The target is a response regulator receiver protein from Alphaproteobacteria, possibly a single domain of it.

Target sequence: MRLERLAYVDDDPDIREIARFALVELGGLDVRCWSGGAAFLAAAHDAWMPQMVLLDLGMPGLSGAEVVAAMRRDPTLRTVPVLVLTAVPDPARAVEGLGGVAGWLAKPFDPLRLAAAVRAVWVGREAQ

Starting binder, an 87-residue minibinder: SAIEEFREDMEEIAPEEYEEWVAEGIEEEEFEEEIEEAYEVVLEYAEERREELEESGEEEEMEALFARLVRIFWLILKYYLRGALNQ

Backbone model:
């Protein structure tokens, strides 16, 4: 199955607009954005179900671990892979506490290459 | 050049963002190659959308689209600068 629907969760409105351009306009993905983990979790995922969630770790409010844990308890979201965006010096260590995310991408990301990077993670998951 | 064209577009379309750029003291020649490559992508995308809007009869929306794209490009530059400063 090809990646088509991507949720993007980031509290920075400028970065959301950059990501939307990179993923929708350049990448051809169907992307919906949320300004925080709580907003994402509160949204109805009935008619539009993300195939992957791109989650910024630098958000205030719910931590990345809390968002992932909440997704795993939700019958509709529990199998949805999470790809983490992070600017921390040791991203591998930062994601260890999240309980099995699909991977991570560094911030700042290259808008010209973001869609390809996300698709590469998606394809790598399907090969398993 | 794409840099001179971007500067003129930004000053006209997004003057408040342009003033922010000037105030930050950004040396545009530091990013000349990156700016030129990235703005060419923006201009190419704008031309493709212009053709689509002409086919659908929505040509009057092109000015708003171009303004949005110039603003997005400014956001990309600002994002790169913030990322570089965080390194």
């Amino acid at each position: 199955m090809r990646l088509e629907r991507l949720a993007y969760v980031d509290d920075d409105p400028d970065i959301r607009e950059i990501a939307r351009f990179a993923l929708v306009e350049l990448g051809g993905l169907d992307v919906r954005c949320w300004s925080g983990g709580a907003a994402f979790l509160a949204a109805a995922h009935d008619a539009w179900m993300p195939q992957m969630v791109l989650l910024d770790l630098g958000m205030p409010g719910l931590s990345g671990a809390e968002v992932v844990a909440a997704m795993r308890r939700d019958p509709t979201l529990r199998t949805v892979p999470v790809l983490v965006l992070t600017a921390v010096p040791d991203p591998a260590r930062a994601v260890e506490g999240l309980g099995g995310v699909a991977g991570w991408l560094a911030k700042p990301f290259d808008p010209l290459r973001l869609a390809a990077a996300v698709r590469a993670v998606w394809v790598g998951r399907e090969a398993q | 050049s794409a840099i001179e064209e971007f500067r003129e577009d930004m000053e006209e379309i997004a003057p408040e963002e342009y003033e922010e750029w000037v105030a930050e003291g950004i040396e545009e020649e530091e990013f000349e190659e990156e700016i030129e490559e990235a703005y060419e992508v923006v201009l190419e995308y704008a031309e493709e959308r212009r053709e689509e809007l002409e086919e659908s009869g929505e040509e009057e929306e092109m000015e708003a689209l171009f303004a949005r794209l110039v603003r997005i490009f400014w956001l990309i530059l600002k994002y790169y600068l913030r990322g570089a400063l965080n390194q």

The target's site comprises helical residues D14, I15, E17, I18, F21, E25 and L26, and a loop running from K107 to R113. The starting binder met it with helices 2 and 3. All structures and outcomes here were computed at that interface, not measured. Each candidate added mutations to the template, the best binder up to that point.

## Candidate 1

Applied to the template, R68I and Y80S were predicted to disfavor binding. Binder R68 had formed a salt bridge with target E25, while Y80 had hydrogen-bonded to target D110 and rested on P111. The candidate could not be placed reliably, so its new contacts were unknown.

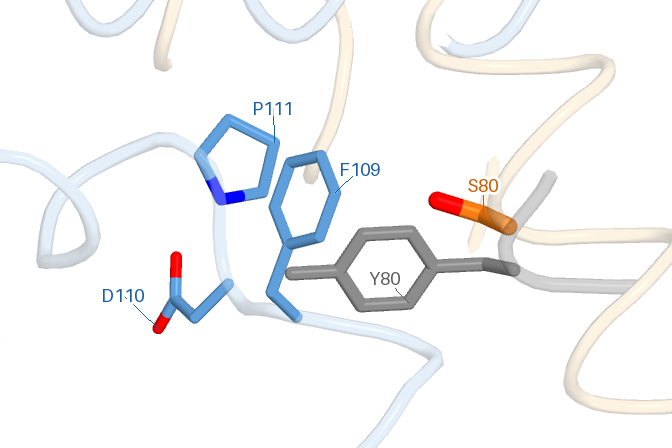
Y80S beside target F109, D110 and P111, with the old side chain gray, the new one orange and target residues blue. These views use one predicted model apiece and draw its polar contacts as dashes; a bond that most other predictions lack is treated as absent in the text.

## Candidate 2

In this model, I72T, K78T and Y79H appeared to leave the binder far worse at binding, with no dependable placement. Binder I72 had lain against target E17 and F21, and K78 had paired with target D14. Binder Y79 had covered target I15, I18, P108 and F109 and hydrogen-bonded to the F109 backbone. Smaller, more polar replacements for I72 and Y79 probably suited this largely hydrophobic surface poorly.

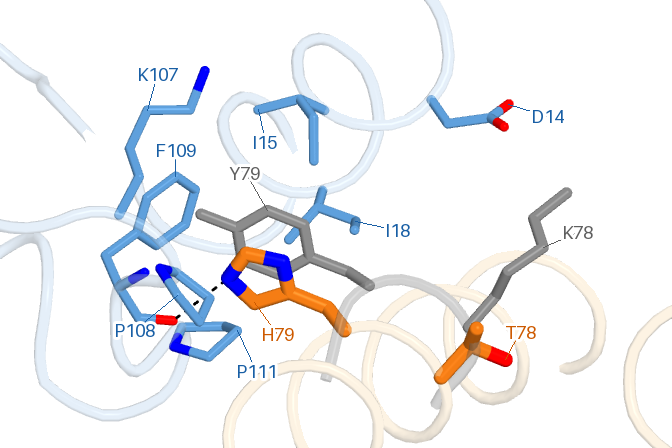
Y79H and K78T near target D14, I15, I18, P108 and F109.

## Candidate 3

The I72L, L75H and Y80P variant was predicted to bind much less avidly than the template. Its position on the target was uncertain. Histidine replaced a leucine that had nestled against target D14, E17 and I18, and proline may have distorted binder helix 3.

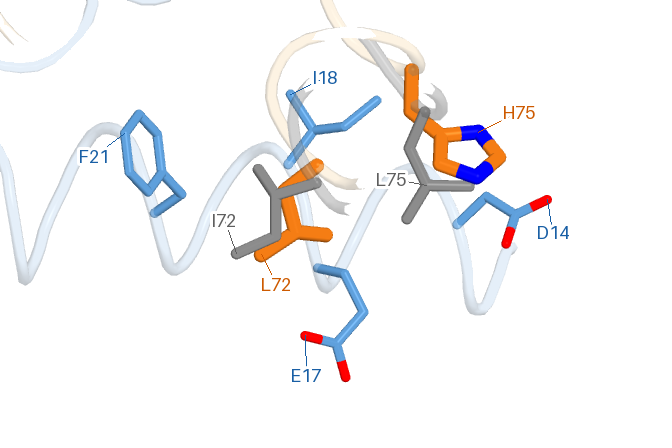
I72L and L75H near target D14, E17, I18 and F21.

## Candidate 4

With Y80L alone, the binder's predicted engagement was enhanced. Leucine gave up the hydrogen bond to target D110 and only grazed F109, D110 and P111, while binder E34 came near the like-charged D110. These contacts did not explain the gain, though the tyrosine was evidently dispensable. This became the template.

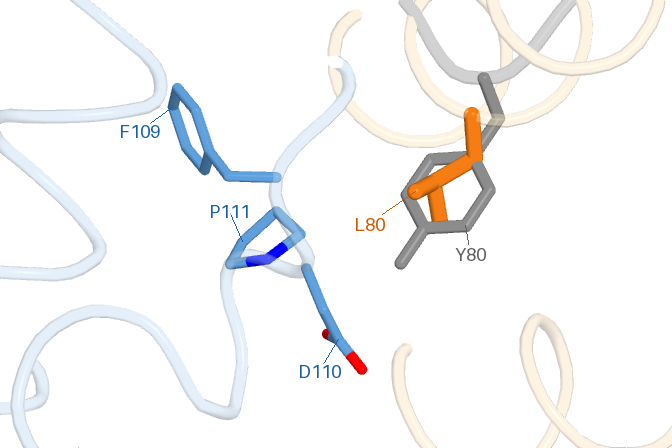
Y80L beside target F109, D110 and P111.

## Candidate 5

E37N and K78Q decreased the binder's predicted affinity. Binder E37 had leaned on target L112 and formed a salt bridge with R113, whereas K78 had only brushed target D14. Neither replacement held a contact, and binder V42 left target F21. Losing the salt bridge was a plausible cause.

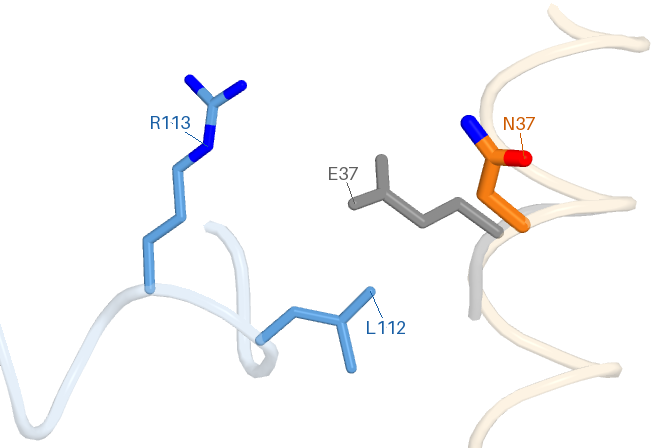
E37N near target L112 and R113.

## Candidate 6

Y45V, I72V and W74R strongly disfavored binding in the prediction, which gave no trustworthy arrangement. Binder Y45 had spanned target F21, E25 and L26, hydrogen-bonding to E25; I72 had touched target F21; W74 had no lasting contact. Shrinking both neighbors of F21 may have been too costly in this setting.

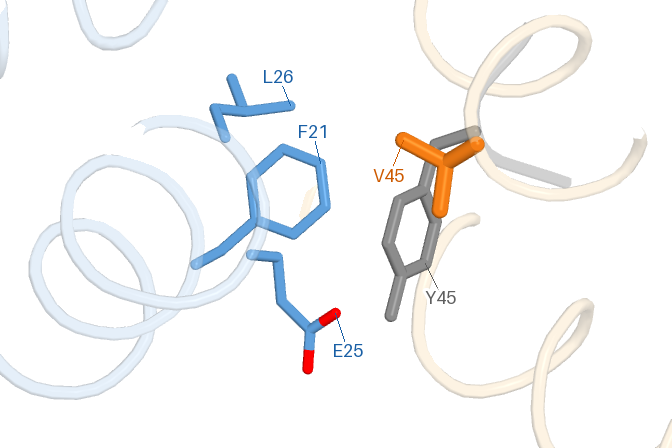
Y45V near target F21, E25 and L26.

## Candidate 7

I13V, Y45V and R68G appeared to make the modelled binder worse at binding. Binder position 13 stayed clear of the target. V45 retained only target F21, glycine lost the salt bridge to target E25, and binder L69 came off F21. New salt bridges, from binder R49 to target E25 and binder R71 to target E17, apparently did not compensate.

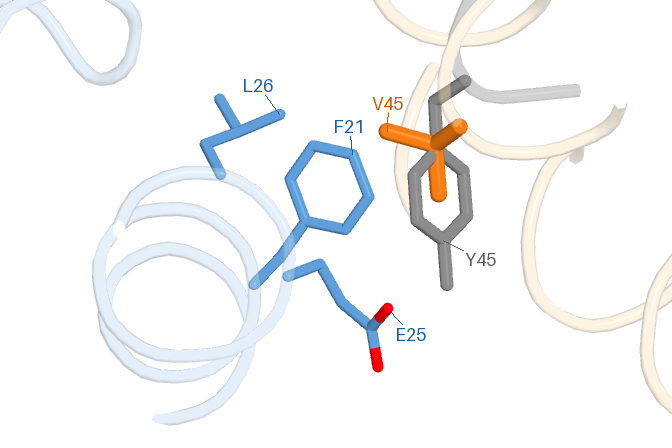
Y45V beside target F21, E25 and L26.

## Candidate 8

The V41D and L69E variant was expected to bind far less avidly, and no reliable complex emerged. Binder V41 had sat against target L26 and L112, and L69 against target F21. Both mutations put carboxylates where hydrophobic surfaces had met, probably making those positions costly to bury.

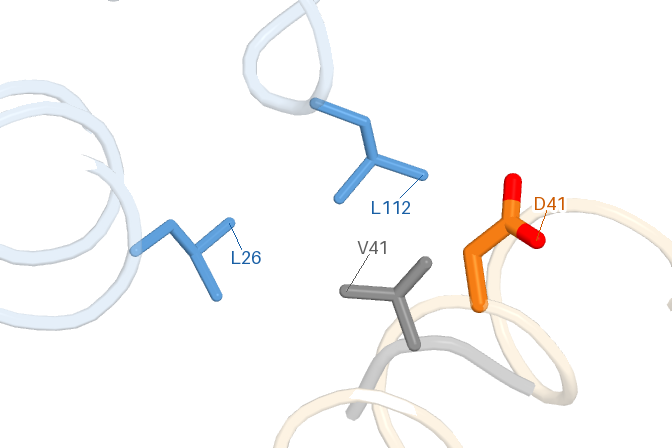
V41D near target L26 and L112.

## Candidate 9

I72V alone impaired predicted engagement. Valine kept target F21 and added E17, but helix 2 contacts shifted: binder E37 and V41 lost target L112, and binder E34 replaced E37 as the partner of target R113. The cost may have come from this looser hold on the loop.

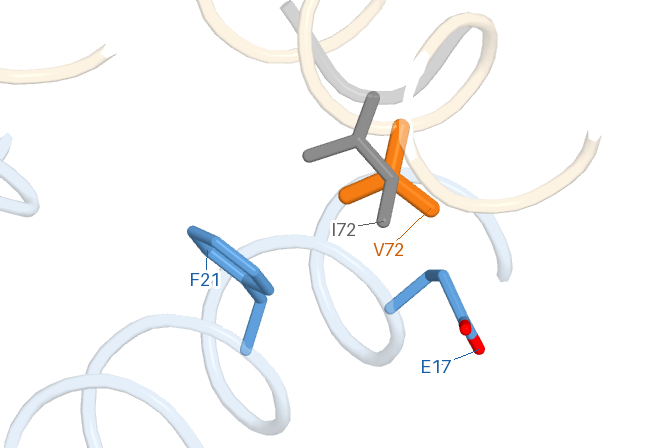
I72V beside target E17 and F21.

## Candidate 10

E37I, R68Y and I72V sharply decreased computed affinity. Binder I37 lost target L112 and R113, barely reaching D110. Y68 traded the salt bridge with target E25 for contact with F21, which V72 still touched. Binder V41 moved off target L26 onto F21 and P111, V42 left F21, and R82 paired with target D12. The new contacts seemingly could not replace those lost.

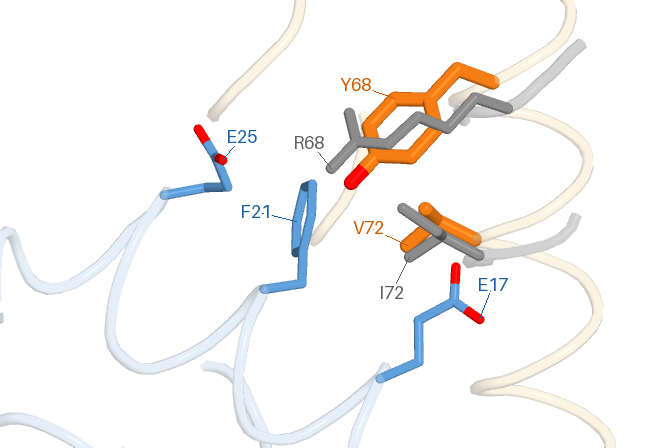
R68Y and I72V near target E17, F21 and E25.

## Candidate 11

M10L and V41A were predicted to favor binding. Binder position 10 had no stable target contact before or after. Alanine only skimmed target L26 and L112, where valine had packed, and binder E37 lost L112 while keeping R113. The thinner contacts offered no clear explanation. Both mutations entered the template.

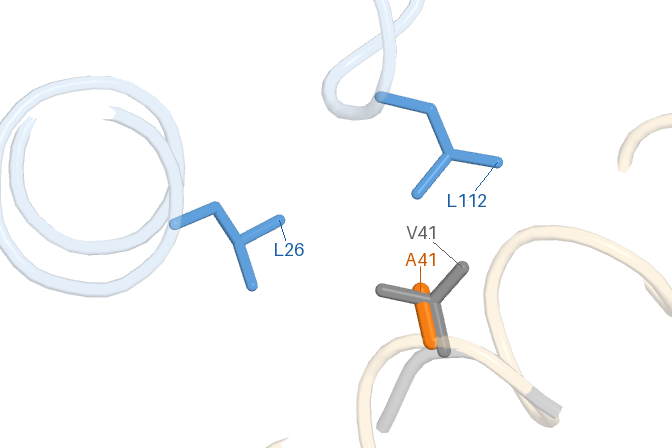
V41A beside target L26 and L112.

## Candidate 12

In the model, E37R and G83I left the binder much worse at binding. Isoleucine settled against target P108, which glycine had scarcely reached, but R37 lost the salt bridge to target R113, and binder L75 lost target E17. Reversing the charge opposite an arginine was the more obvious suspect.

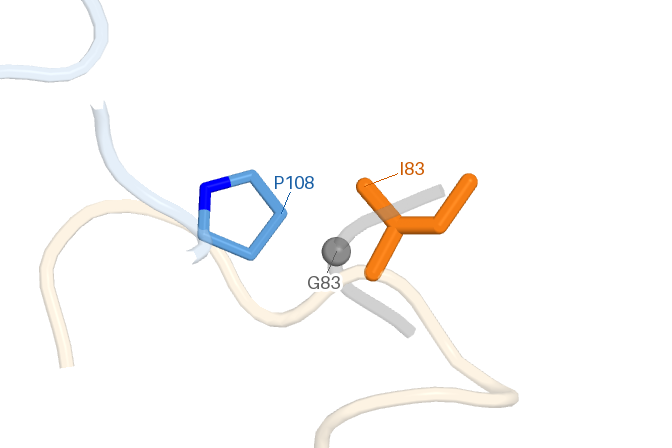
G83I beside target P108.

## Candidate 13

The A38V, Y45V and E48R variant was predicted to bind more avidly. Binder V38 firmed up a marginal contact with target L112. V45 stayed on target F21 and E25 without the tyrosine's hydrogen bond. Where E48 had made no steady contact, R48 formed a salt bridge with target E25 and hydrogen-bonded to its backbone. Binder R49 also paired with E25, while R68 let go and L75 lost target E17. Arginines suited to this acidic spot may have offset the missing tyrosine. All three mutations were carried forward.

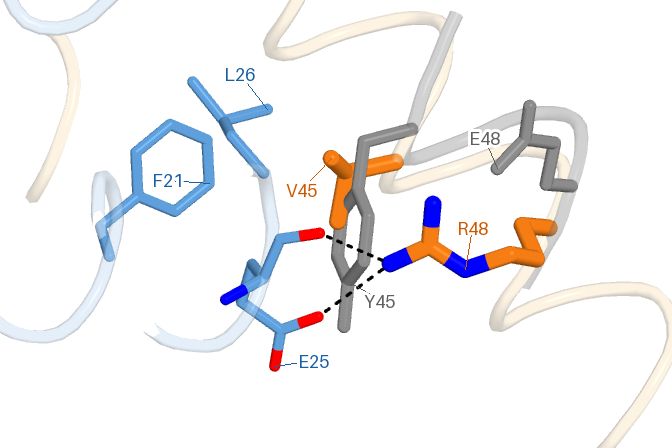
Y45V and E48R near target F21, E25 and L26.

## Candidate 14

With Q87F, predicted engagement was essentially preserved. The binder's terminal glutamine had grazed target P108, and phenylalanine found no lasting partner, suggesting this end contributed little. The template was unchanged.

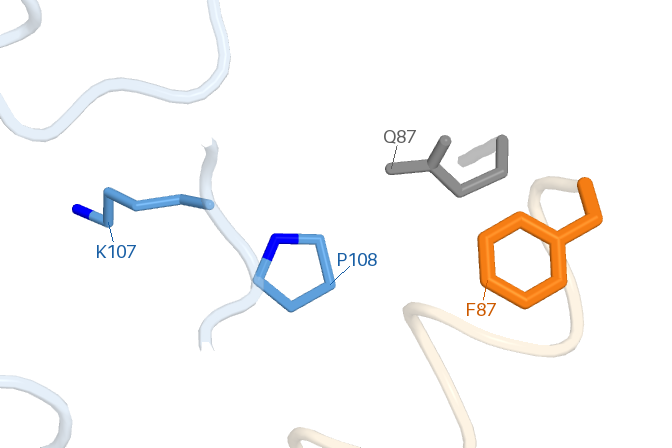
Q87F near target K107 and P108.

## Candidate 15

P15A, I72V and W74R increased predicted affinity. Binder positions 15 and 74 had no steady target contact before or after. V72 touched target E17 as well as F21, binder L75 regained E17, and binder E37 engaged target L112 and R113. Since I72V alone had hurt an earlier template, its effect probably depended on the surrounding mutations. This set joined the template.

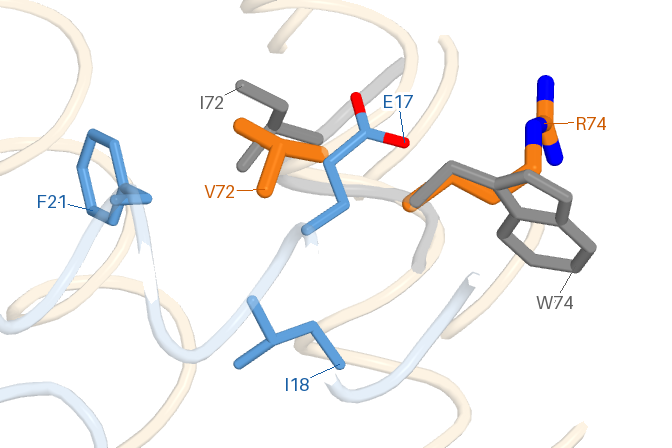
I72V and W74R near target E17, I18 and F21.

## Candidate 16

E37V, R49Q and Q87A disfavored binding in the prediction. Binder V37 kept target L112 but could not pair with R113. Q49 reduced a salt bridge with target E25 to a hydrogen bond, and A87 lost a faint touch on target P108. Weaker charge pairing was the likely cost.

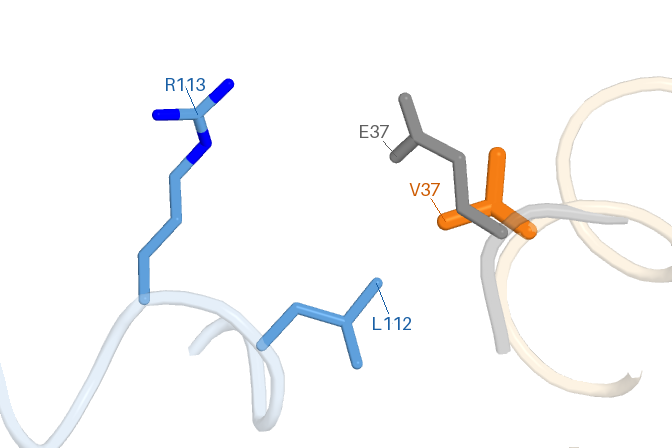
E37V beside target L112 and R113.

## Candidate 17

E12R and R82N appeared to leave the modelled binder no better or worse at binding. Neither binder position held a target contact before or after, consistent with the small effect. Neither mutation was kept.

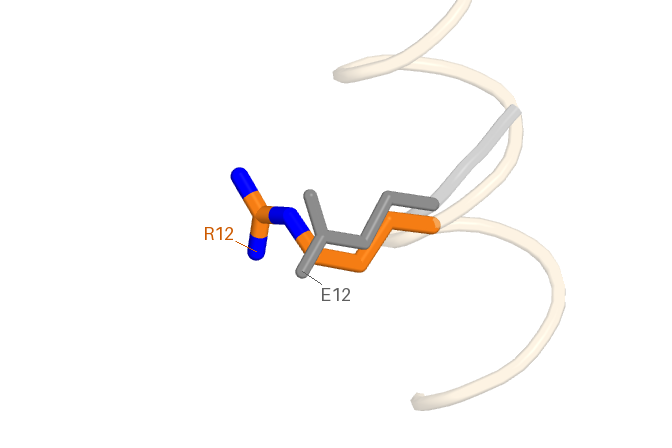
E12R, with no target residue close enough to be drawn.

## The final design

Candidate 15 was the best overall, with a confidently modelled interface and far better predicted binding than the start. It carried M10L, P15A, A38V, V41A, Y45V, E48R, I72V, W74R and Y80L.

Final sequence: SAIEEFREDLEEIAAEEYEEWVAEGIEEEEFEEEIEEVYEAVLEVAERRREELEESGEEEEMEALFARLVRVFRLILKYLLRGALNQ

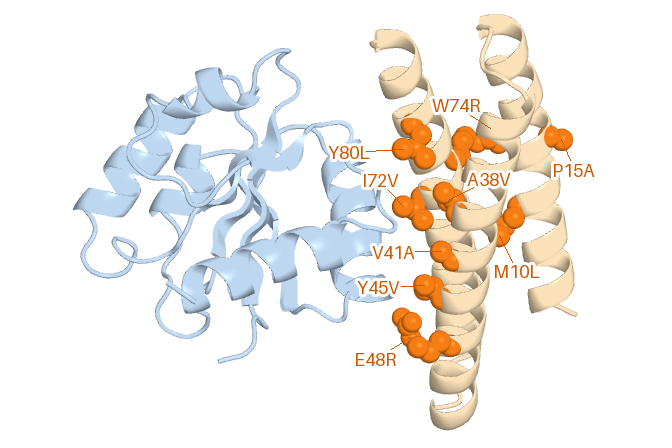
The final complex, with the target pale blue, the binder pale orange and side chains that differ from the start as orange spheres.

## What the target wants

The predictions favored a hydrophobic center. Binder V42, V45, L69, V72 and I76 surrounded target F21, while binder L75 and I76 covered target I18. Binder Y79 lay across target I15, I18, P108 and F109 and hydrogen-bonded to the F109 backbone, a role suited to a large aromatic side chain with a polar tip.

They also favored complementary charges at the edges: arginines at binder 48 and 49 for target E25, and glutamate at binder 37 for target R113. Every candidate replacing E37 fared worse, although each carried other mutations.

Larger side chains were not always preferred: leucine improved on tyrosine at binder 80, and alanine was accommodated at 41. Valines at 45 and 72 appeared in both improved and weakened candidates, so they need judging in context. On the evidence of combined mutations, the predictions argued against acids at binder 41 and 69, histidine at 75 or 79, and proline or glycine substitutions within helix 3.